# Designing a minibinder against a C15orf40 homolog

The target is the UPF0235 protein C15orf40 homolog, from Tetrapoda.

Target sequence: MLRQRGRGSEEGMLRRCWRPVAGMSSKGKEQHKKAVKPPASGPVGIDKNGSVTIAIHAKPGSKLNAVTDVTTEAVGIAIAAPPSDGEANAELCRYLSKVLEIKKSDIVLEKGGKSRDKVVKLLVSRTPEAVLEKLKKEAAAS

Starting minibinder: SRYEYERQIRELERAVMRTVREHGLSPNFMYLFERMIRYIREQAESMELRVLYARQFSRNFIEELREMARERAAENQ

This is the structural model for those sequences.
Amino acid sequence: MLRQRGRGSEEGMLRRCWRPVAGMSSKGKEQHKKAVKPPASGPVGIDKNGSVTIAIHAKPGSKLNAVTDVTTEAVGIAIAAPPSDGEANAELCRYLSKVLEIKKSDIVLEKGGKSRDKVVKLLVSRTPEAVLEKLKKEAAAS
Amino acid sequence: SRYEYERQIRELERAVMRTVREHGLSPNFMYLFERMIRYIREQAESMELRVLYARQFSRNFIEELREMARERAAENQ
Repeated sequence: MLRQRGRGSEEGMLRRCWRPVAGMSSKGKEQHKKAVKPPASGPVGIDKNGSVTIAIHAKPGSKLNAVTDVTTEAVGIAIAAPPSDGEANAELCRYLSKVLEIKKSDIVLEKGGKSRDKVVKLLVSRTPEAVLEKLKKEAAAS
Repeated sequence: SRYEYERQIRELERAVMRTVREHGLSPNFMYLFERMIRYIREQAESMELRVLYARQFSRNFIEELREMARERAAENQ
């Protein structure tokens, strides 16, 4: 069995915790249509250390920085930097620092340095809900 | 009864909070637990099922927190 996305994240943790709650063979209602399903993960969650993580779909080469959309899979971010990996990554972190009102040094690009599908980690104490709300507000302003 | 439900949920919340504090884990795990308790309350068909699911989830959640703490300790050696 290969390790897959969600296993070391909030989604993976919740799936492991949810197994006996709904639909397990230990109760007569298990495997039935009314079993309680785990909630879907969103693009903002927590890692194994409880740090907030943000799944990002990066769109470099834009004229302006913007949060373009917030889906269940990722936060779409237009980046006002050339599609060079280093320049786009640096501008992404600078923009997120502005949007989230946290120091740039507290934003770590954890995955996707060479990919449009990125994950950043926040080194500050914030709830996932507060972060998601700020991102949605920024998307609505665009 | 609703008072019985609330008392039992508070017991579970205290157990989770003790585990979070005991292992120096982020308070975000407590927020996650609270969201799941709310979700169970909204989805379960009866007060009895709400308690049942909450107890099963909290037991597994505490075990996950303890496993994460053990893994973190092993990584720091």

Every structure and every effect on binding described here comes from computation, not from experiment.

## Along the target's helix and strands

We begin with Phe61His in the binder's third helix, which is predicted to destabilize the complex severely. In the starting design, our reference, Phe61 rests against Met13 and Cys17 on a target helix. With histidine there, the binder has no reliable modelled position. A smaller, more polar ring is probably a poor partner for these sulfur-containing, largely nonpolar side chains.

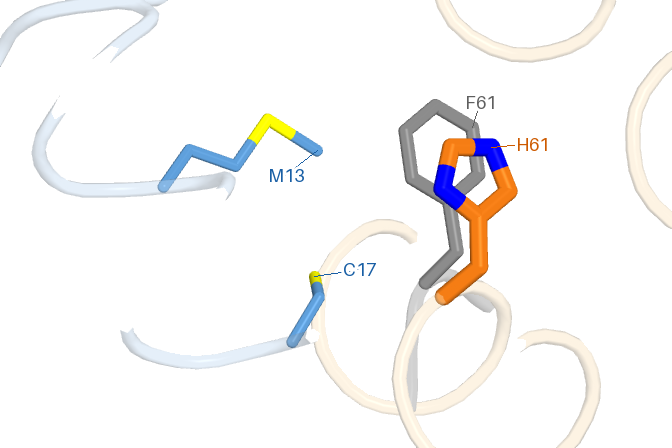
Phe61His, laid onto the reference pose near target Met13 and Cys17, with the old side chain in gray, the new one in orange and target residues in blue. Dashes in these pictures mark polar contacts in a single prediction; the text goes by what most predictions agree on, which may be fewer bonds.

The triple variant Phe29Ile/Glu45Ile/Tyr53Phe is predicted to be deleterious. Binder Phe29 lies across target Met13, Ile46, Lys48, Asn49 and Gly50, whereas isoleucine only grazes Lys48. Binder position 45 trades a faint contact with target Lys34 for faint ones with Ala35 and Val36. The ring at 53 keeps target Val36 and exchanges Val21 for Trp18, His32 and Ala35. The lost packing at 29 is a plausible cause, but we cannot separate the three mutations.

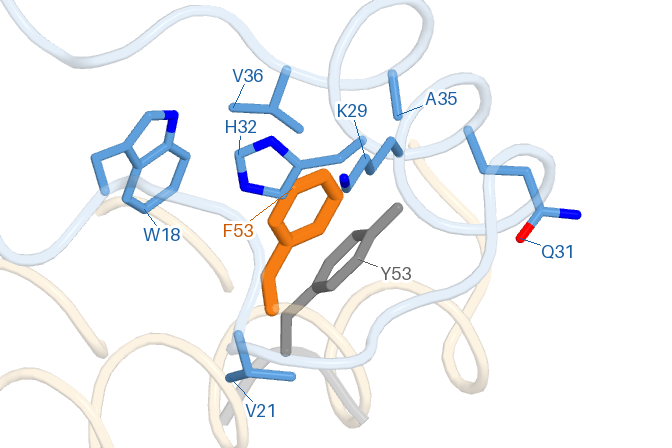
Tyr53Phe, with target residues including Trp18, Val21, His32, Ala35 and Val36.

Arg14Glu/Ile40Leu/Gln56Glu comes out neutral in the prediction. Binder position 14 has no lasting target contact with either charge. Leu40 sits against target Trp18 as isoleucine does, and binder residue 56 shifts from target Val21 to Trp18. Nearby, binder Tyr53 picks up Trp18 while Tyr39 lets go of it. Contacts seem to be redistributed without net gain, and we keep the reference.

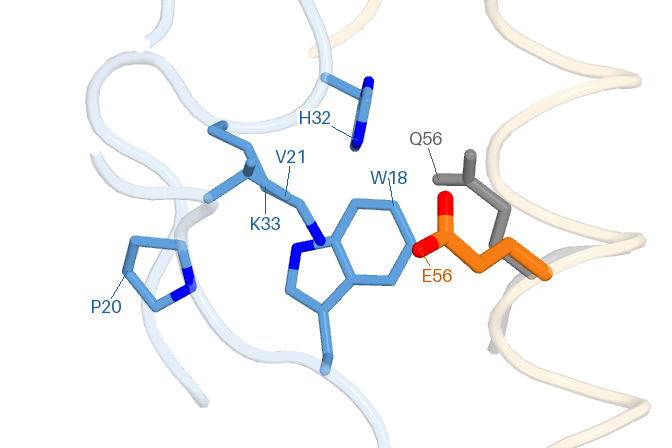
Gln56Glu, with target residues including Trp18, Pro20 and Val21.

On its own, Phe29Thr is predicted to be strongly deleterious. The phenylalanine's broad contact, from target Met13 to the stretch between Ile46 and Gly50, gives way to a complex that cannot be modelled with confidence. Threonine is short and partly polar. Taken with the isoleucine variant, this suggests that the site needs the reach and flat face of a large ring.

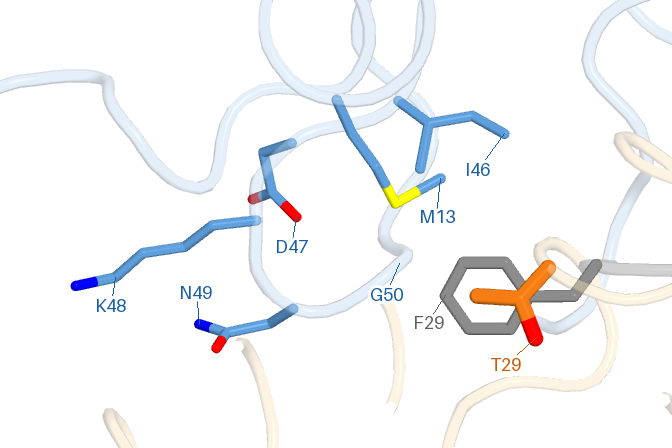
Phe29Thr, with target Met13 and the segment from Ile46 to Gly50.

Reversing a charge with Glu64Arg is predicted to destabilize the complex. Binder Glu64 forms a salt bridge with target Arg16 and lies against Met13 and Cys17. The variant's placement is uncertain, so we cannot read its contacts, but replacing an ion pair with two neighbouring positive charges is a likely explanation.

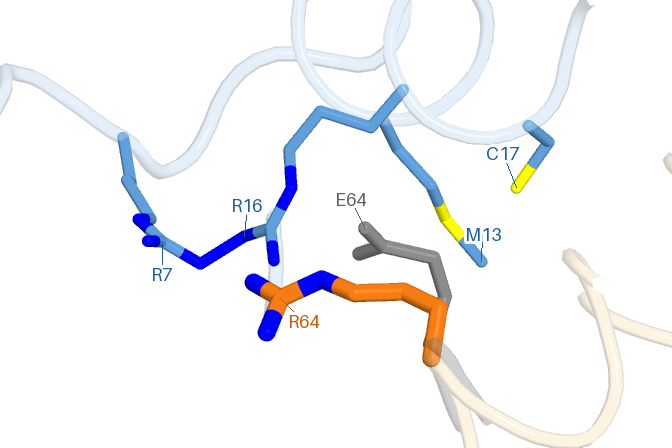
Glu64Arg, with target Arg7, Met13, Arg16 and Cys17.

For Met36Arg, the predicted effect is highly deleterious. Met36, in the binder's second helix, nestles among target Leu14, Trp18 and Pro39, and no dependable arrangement emerges once it is replaced. Arginine is long and flexible like methionine, but its charged tip is probably costly to bury among these nonpolar groups.

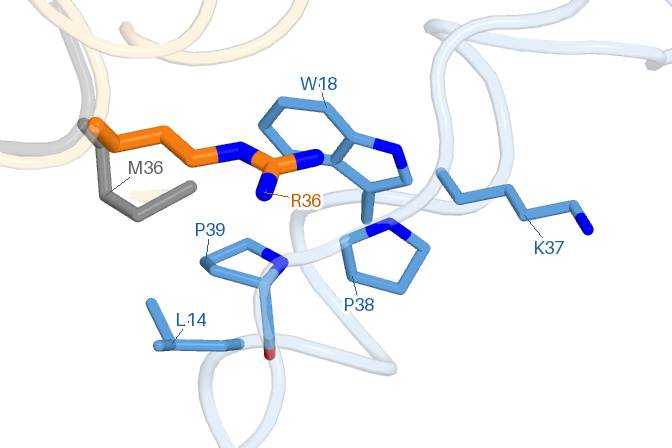
Met36Arg, laid onto the reference pose, with target residues including Leu14, Trp18 and Pro39.

Asn28His is also predicted to destabilize the complex greatly. Binder Asn28 touches target Ile46 and hydrogen-bonds to the backbone of Gly50 and Arg126, linking segments far apart in sequence. The histidine variant has no trustworthy docked structure. Backbone hydrogen bonds demand precise distances and angles, which a bulkier ring presumably cannot reproduce here.

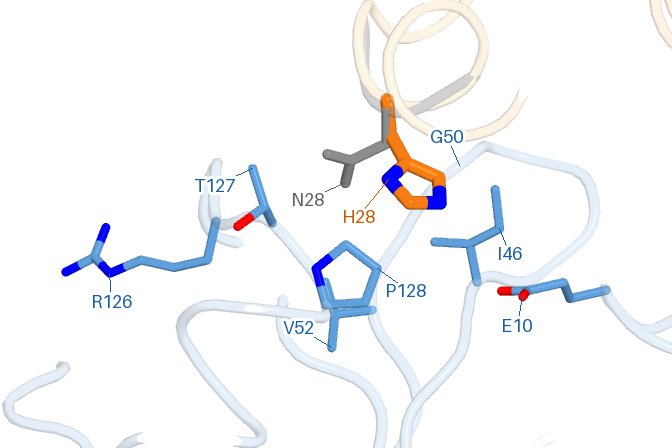
Asn28His, laid onto the reference pose, with target residues including Ile46, Gly50 and Arg126.

## The target's loops and the neighbouring helix face

Glu45Ala, in a binder loop, is predicted to be neutral. The glutamate only brushes target Lys34, and alanine makes no persistent contact. Binder Phe29 also loses target Lys48, and Tyr31 loses Thr127, at no evident cost. This glutamate appears to contribute little, and the starting design remains our reference.

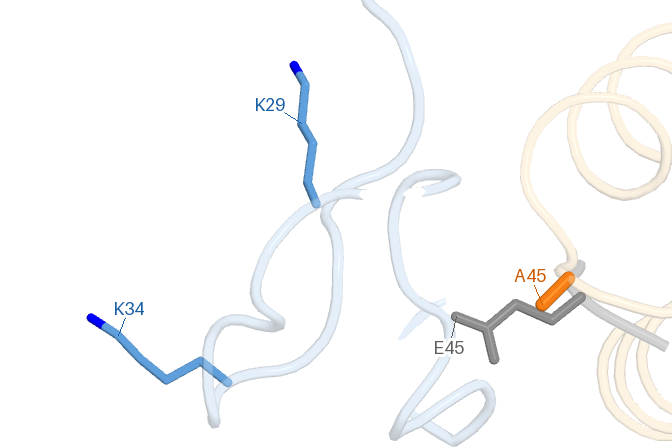
Glu45Ala, with target Lys29 and Lys34.

Back at binder position 61, Phe61Tyr is predicted to be beneficial. Tyrosine lies against target Met13 and Cys17 just as phenylalanine does, and its hydroxyl has no identified partner, so the contacts do not explain the gain. Set beside histidine, it suggests that the site wants a six-membered aromatic ring and accepts polarity at the tip. This variant becomes the reference.

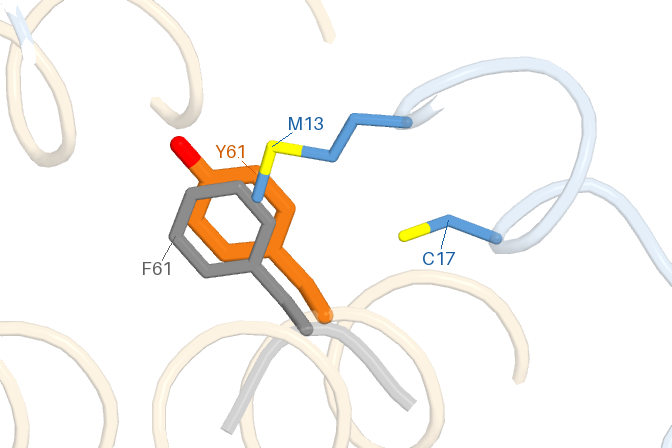
Phe61Tyr, with target Met13 and Cys17.

Adding Leu49Tyr is predicted to stabilize the complex further. Leu49, in the binder's third helix, has no regular contact with the target. The longer tyrosine reaches target Ser26, lying against it and forming a hydrogen bond. That new attachment at the edge of the interface may account for the gain, and the reference now carries both Tyr49 and Tyr61.

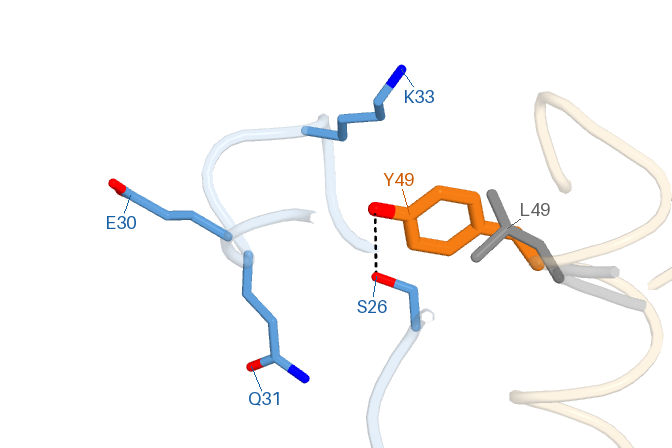
Leu49Tyr, with target Ser26, Glu30, Gln31 and Lys33.

Against this reference, Tyr39Trp has a neutral predicted effect. Both binder rings cover target Trp18, Val36, Pro38 and Pro39, but tyrosine's hydrogen bond to the backbone of Lys37 becomes a packing contact. Neighbouring contacts shift both ways: binder Tyr53 gains target Val21, for example, while Gln43 loses Val36. The proline-rich loop seems to accept either aromatic, and we keep tyrosine.

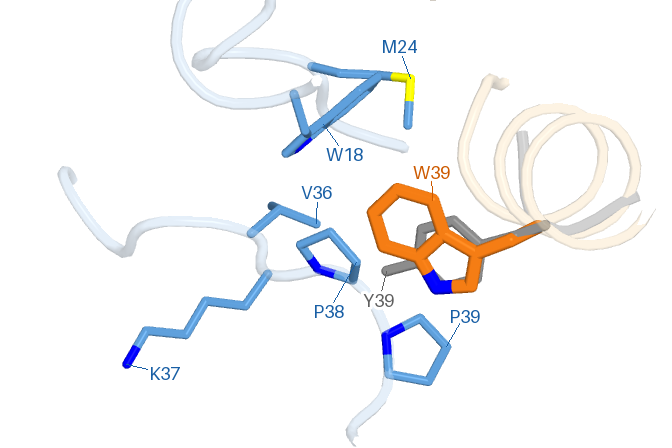
Tyr39Trp, with the reference binder laid onto the new pose and target residues including Trp18 and Val36 to Pro39.

The same substitution elsewhere, Tyr31Trp, is predicted to be deleterious. Binder Tyr31 rests on target Thr127, while tryptophan lies on Pro128 and Glu129 instead. Farther off, binder Gln56 moves its backbone hydrogen bond from target Val21 to Arg19, and Leu52 loses target Ser25. The larger ring may fit this edge less well, though the contacts show no single cause.

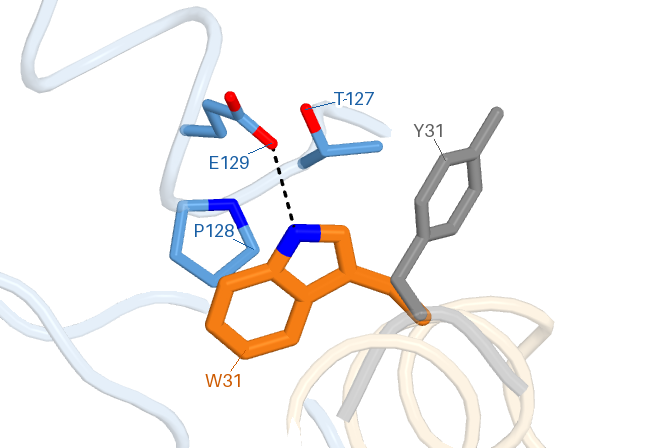
Tyr31Trp, with target Thr127, Pro128 and Glu129.

## Behind the interface and around target Trp18

Val20Ile adds just one methylene group to the binder's first helix, and it is predicted to be strongly destabilizing. Neither side chain makes sustained contact with the target. Binder Tyr53 loses its hydrogen bond to the backbone of target Val36, while binder Glu71 gains a salt bridge with target Lys48. These changes hardly explain so large an effect. One possibility is that the extra bulk disturbs how the binder's helices fit together.

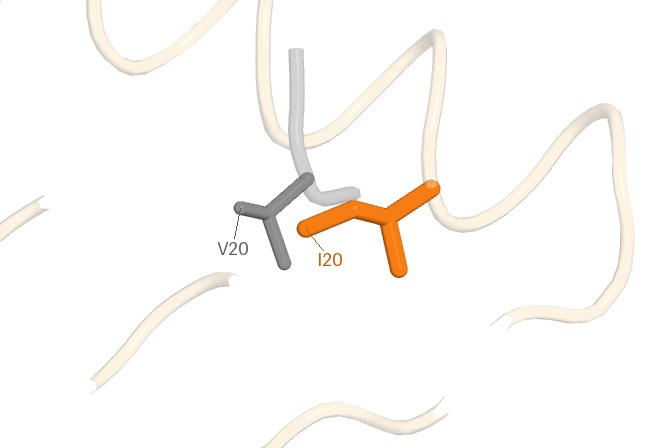
Val20Ile, with no target residue close enough to be drawn.

Removing a methylene group with Ile40Val is predicted to be deleterious. Binder residue 40 still touches target Trp18, but contacts with the following target loop rearrange: binder Leu52 moves from Ser25 to Val21, and Gln56 leaves Pro20 and the Val21 backbone for the Arg19 backbone. Since leucine is tolerated in the earlier triple variant, side-chain volume may matter more here than branching.

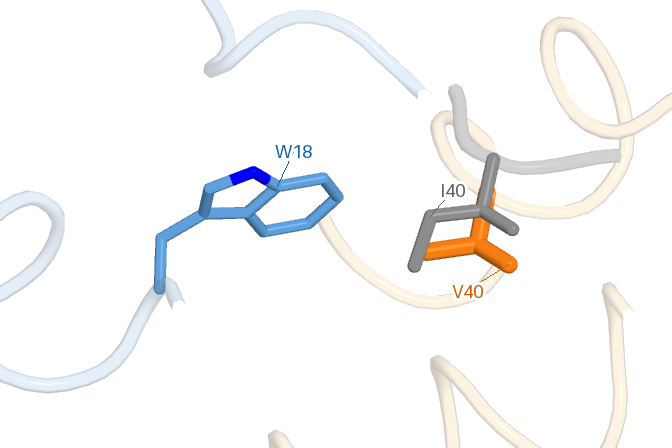
Ile40Val, with target Trp18.

## Across the binder's second and third helices

The prediction for Phe29His/Leu32Tyr/Leu52Ile is severely deleterious. Binder His29 holds none of phenylalanine's contacts. Tyr32 keeps target Ile46 but loses leucine's contacts with Glu10 and Leu14, and Ile52 merely skims Met24, where leucine covers target Met24 to Ser26. Binder Asn28 also loses its hydrogen bond to target Arg126, and binder Arg35 its salt bridge with target Glu10. The result fits a need for a large nonpolar ring at 29, but any of the mutations could contribute.

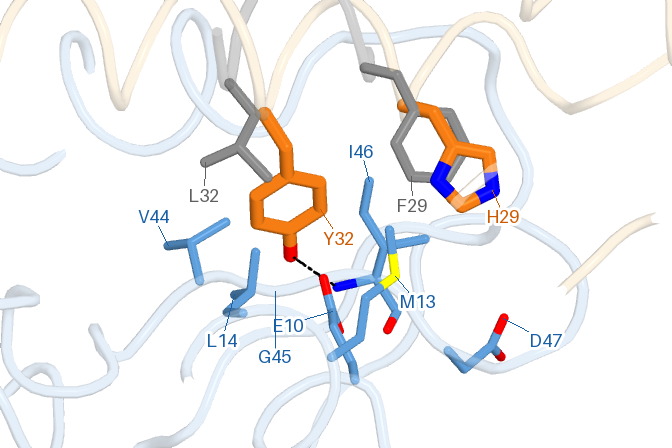
Leu32Tyr and Phe29His, with target residues including Glu10, Met13, Leu14 and Ile46.

Gly24Arg/Tyr39Trp/Phe57Val is predicted to stabilize the complex. Binder position 24 has no stable target contact before or after. Trp39 covers target Trp18, Pro38 and Pro39 and keeps the hydrogen bond to the Lys37 backbone, but drops Val36. The smaller Val57 retains target Cys17 and Trp18 while releasing Leu14.

Around them, binder Arg35 and Gln56 gain hydrogen bonds to the backbone of target Ala40 and Trp18, respectively. Binder Met36 exchanges target Pro39 for Cys17, while Phe29 loses Met13 and Leu32 loses Leu14. Tyr39Trp alone is neutral, so the gain probably involves one or both of the other mutations, perhaps through repacking around the target helix. We carry all three forward.

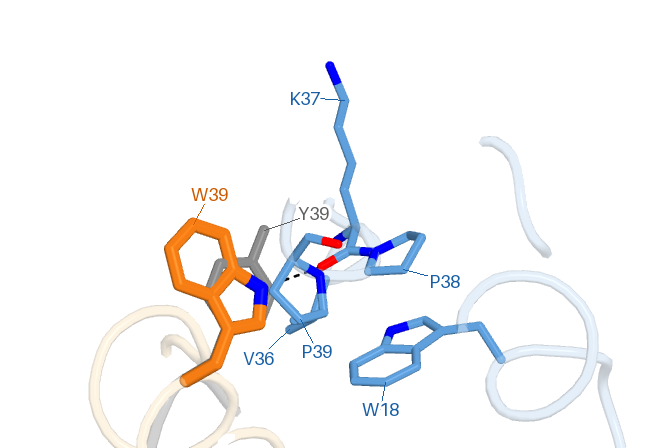
Tyr39Trp, with target Trp18, Val36, Lys37, Pro38 and Pro39.

## The assembled interface

The best design overall carries Gly24Arg/Tyr39Trp/Leu49Tyr/Phe57Val/Phe61Tyr. Its modelled interface is confident, and it is predicted to form a much more stable complex than the starting design.

Final minibinder: SRYEYERQIRELERAVMRTVREHRLSPNFMYLFERMIRWIREQAESMEYRVLYARQVSRNYIEELREMARERAAENQ

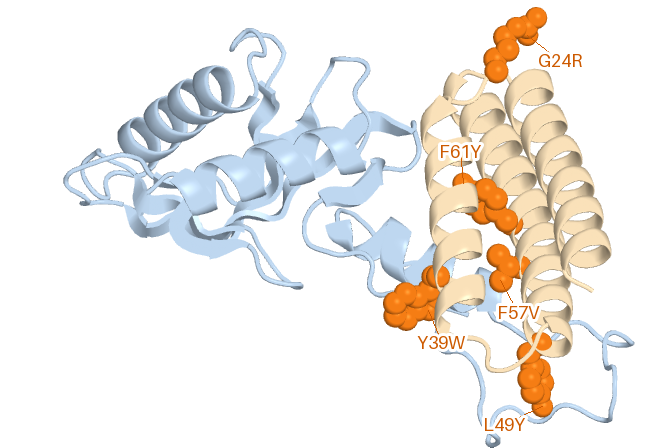
The whole final complex, with the target in pale blue, the binder in pale orange and side chains that differ from the start as orange spheres.

So what does this target want? The predictions favor nonpolar coverage of its helix from Met13 to Trp18. On the binder, that means methionine at 36, a residue the size of isoleucine at 40, and an aromatic at 61, preferably tyrosine. They also favor phenylalanine at 29, against target Ile46 and Gly50. Binder position 39 accepts tyrosine or tryptophan against the proline-rich loop, and valine serves at 57, at least alongside Arg24 and Trp39.

Around this core, the predictions favor specific polar partners: binder Asn28 for the backbone of target Gly50 and Arg126, and binder Glu64 for target Arg16. Tyrosine is preferred at binder positions 31 and 49, although the contact between Tyr49 and target Ser26 does not persist in the final model.

They disfavor a smaller or more polar residue at binder position 29, histidine at 28 or 61, arginine at 36 or 64, valine at 40 and tryptophan at 31. They also favor leaving binder Val20 alone, since even a conservative mutation away from the target can carry a large predicted cost.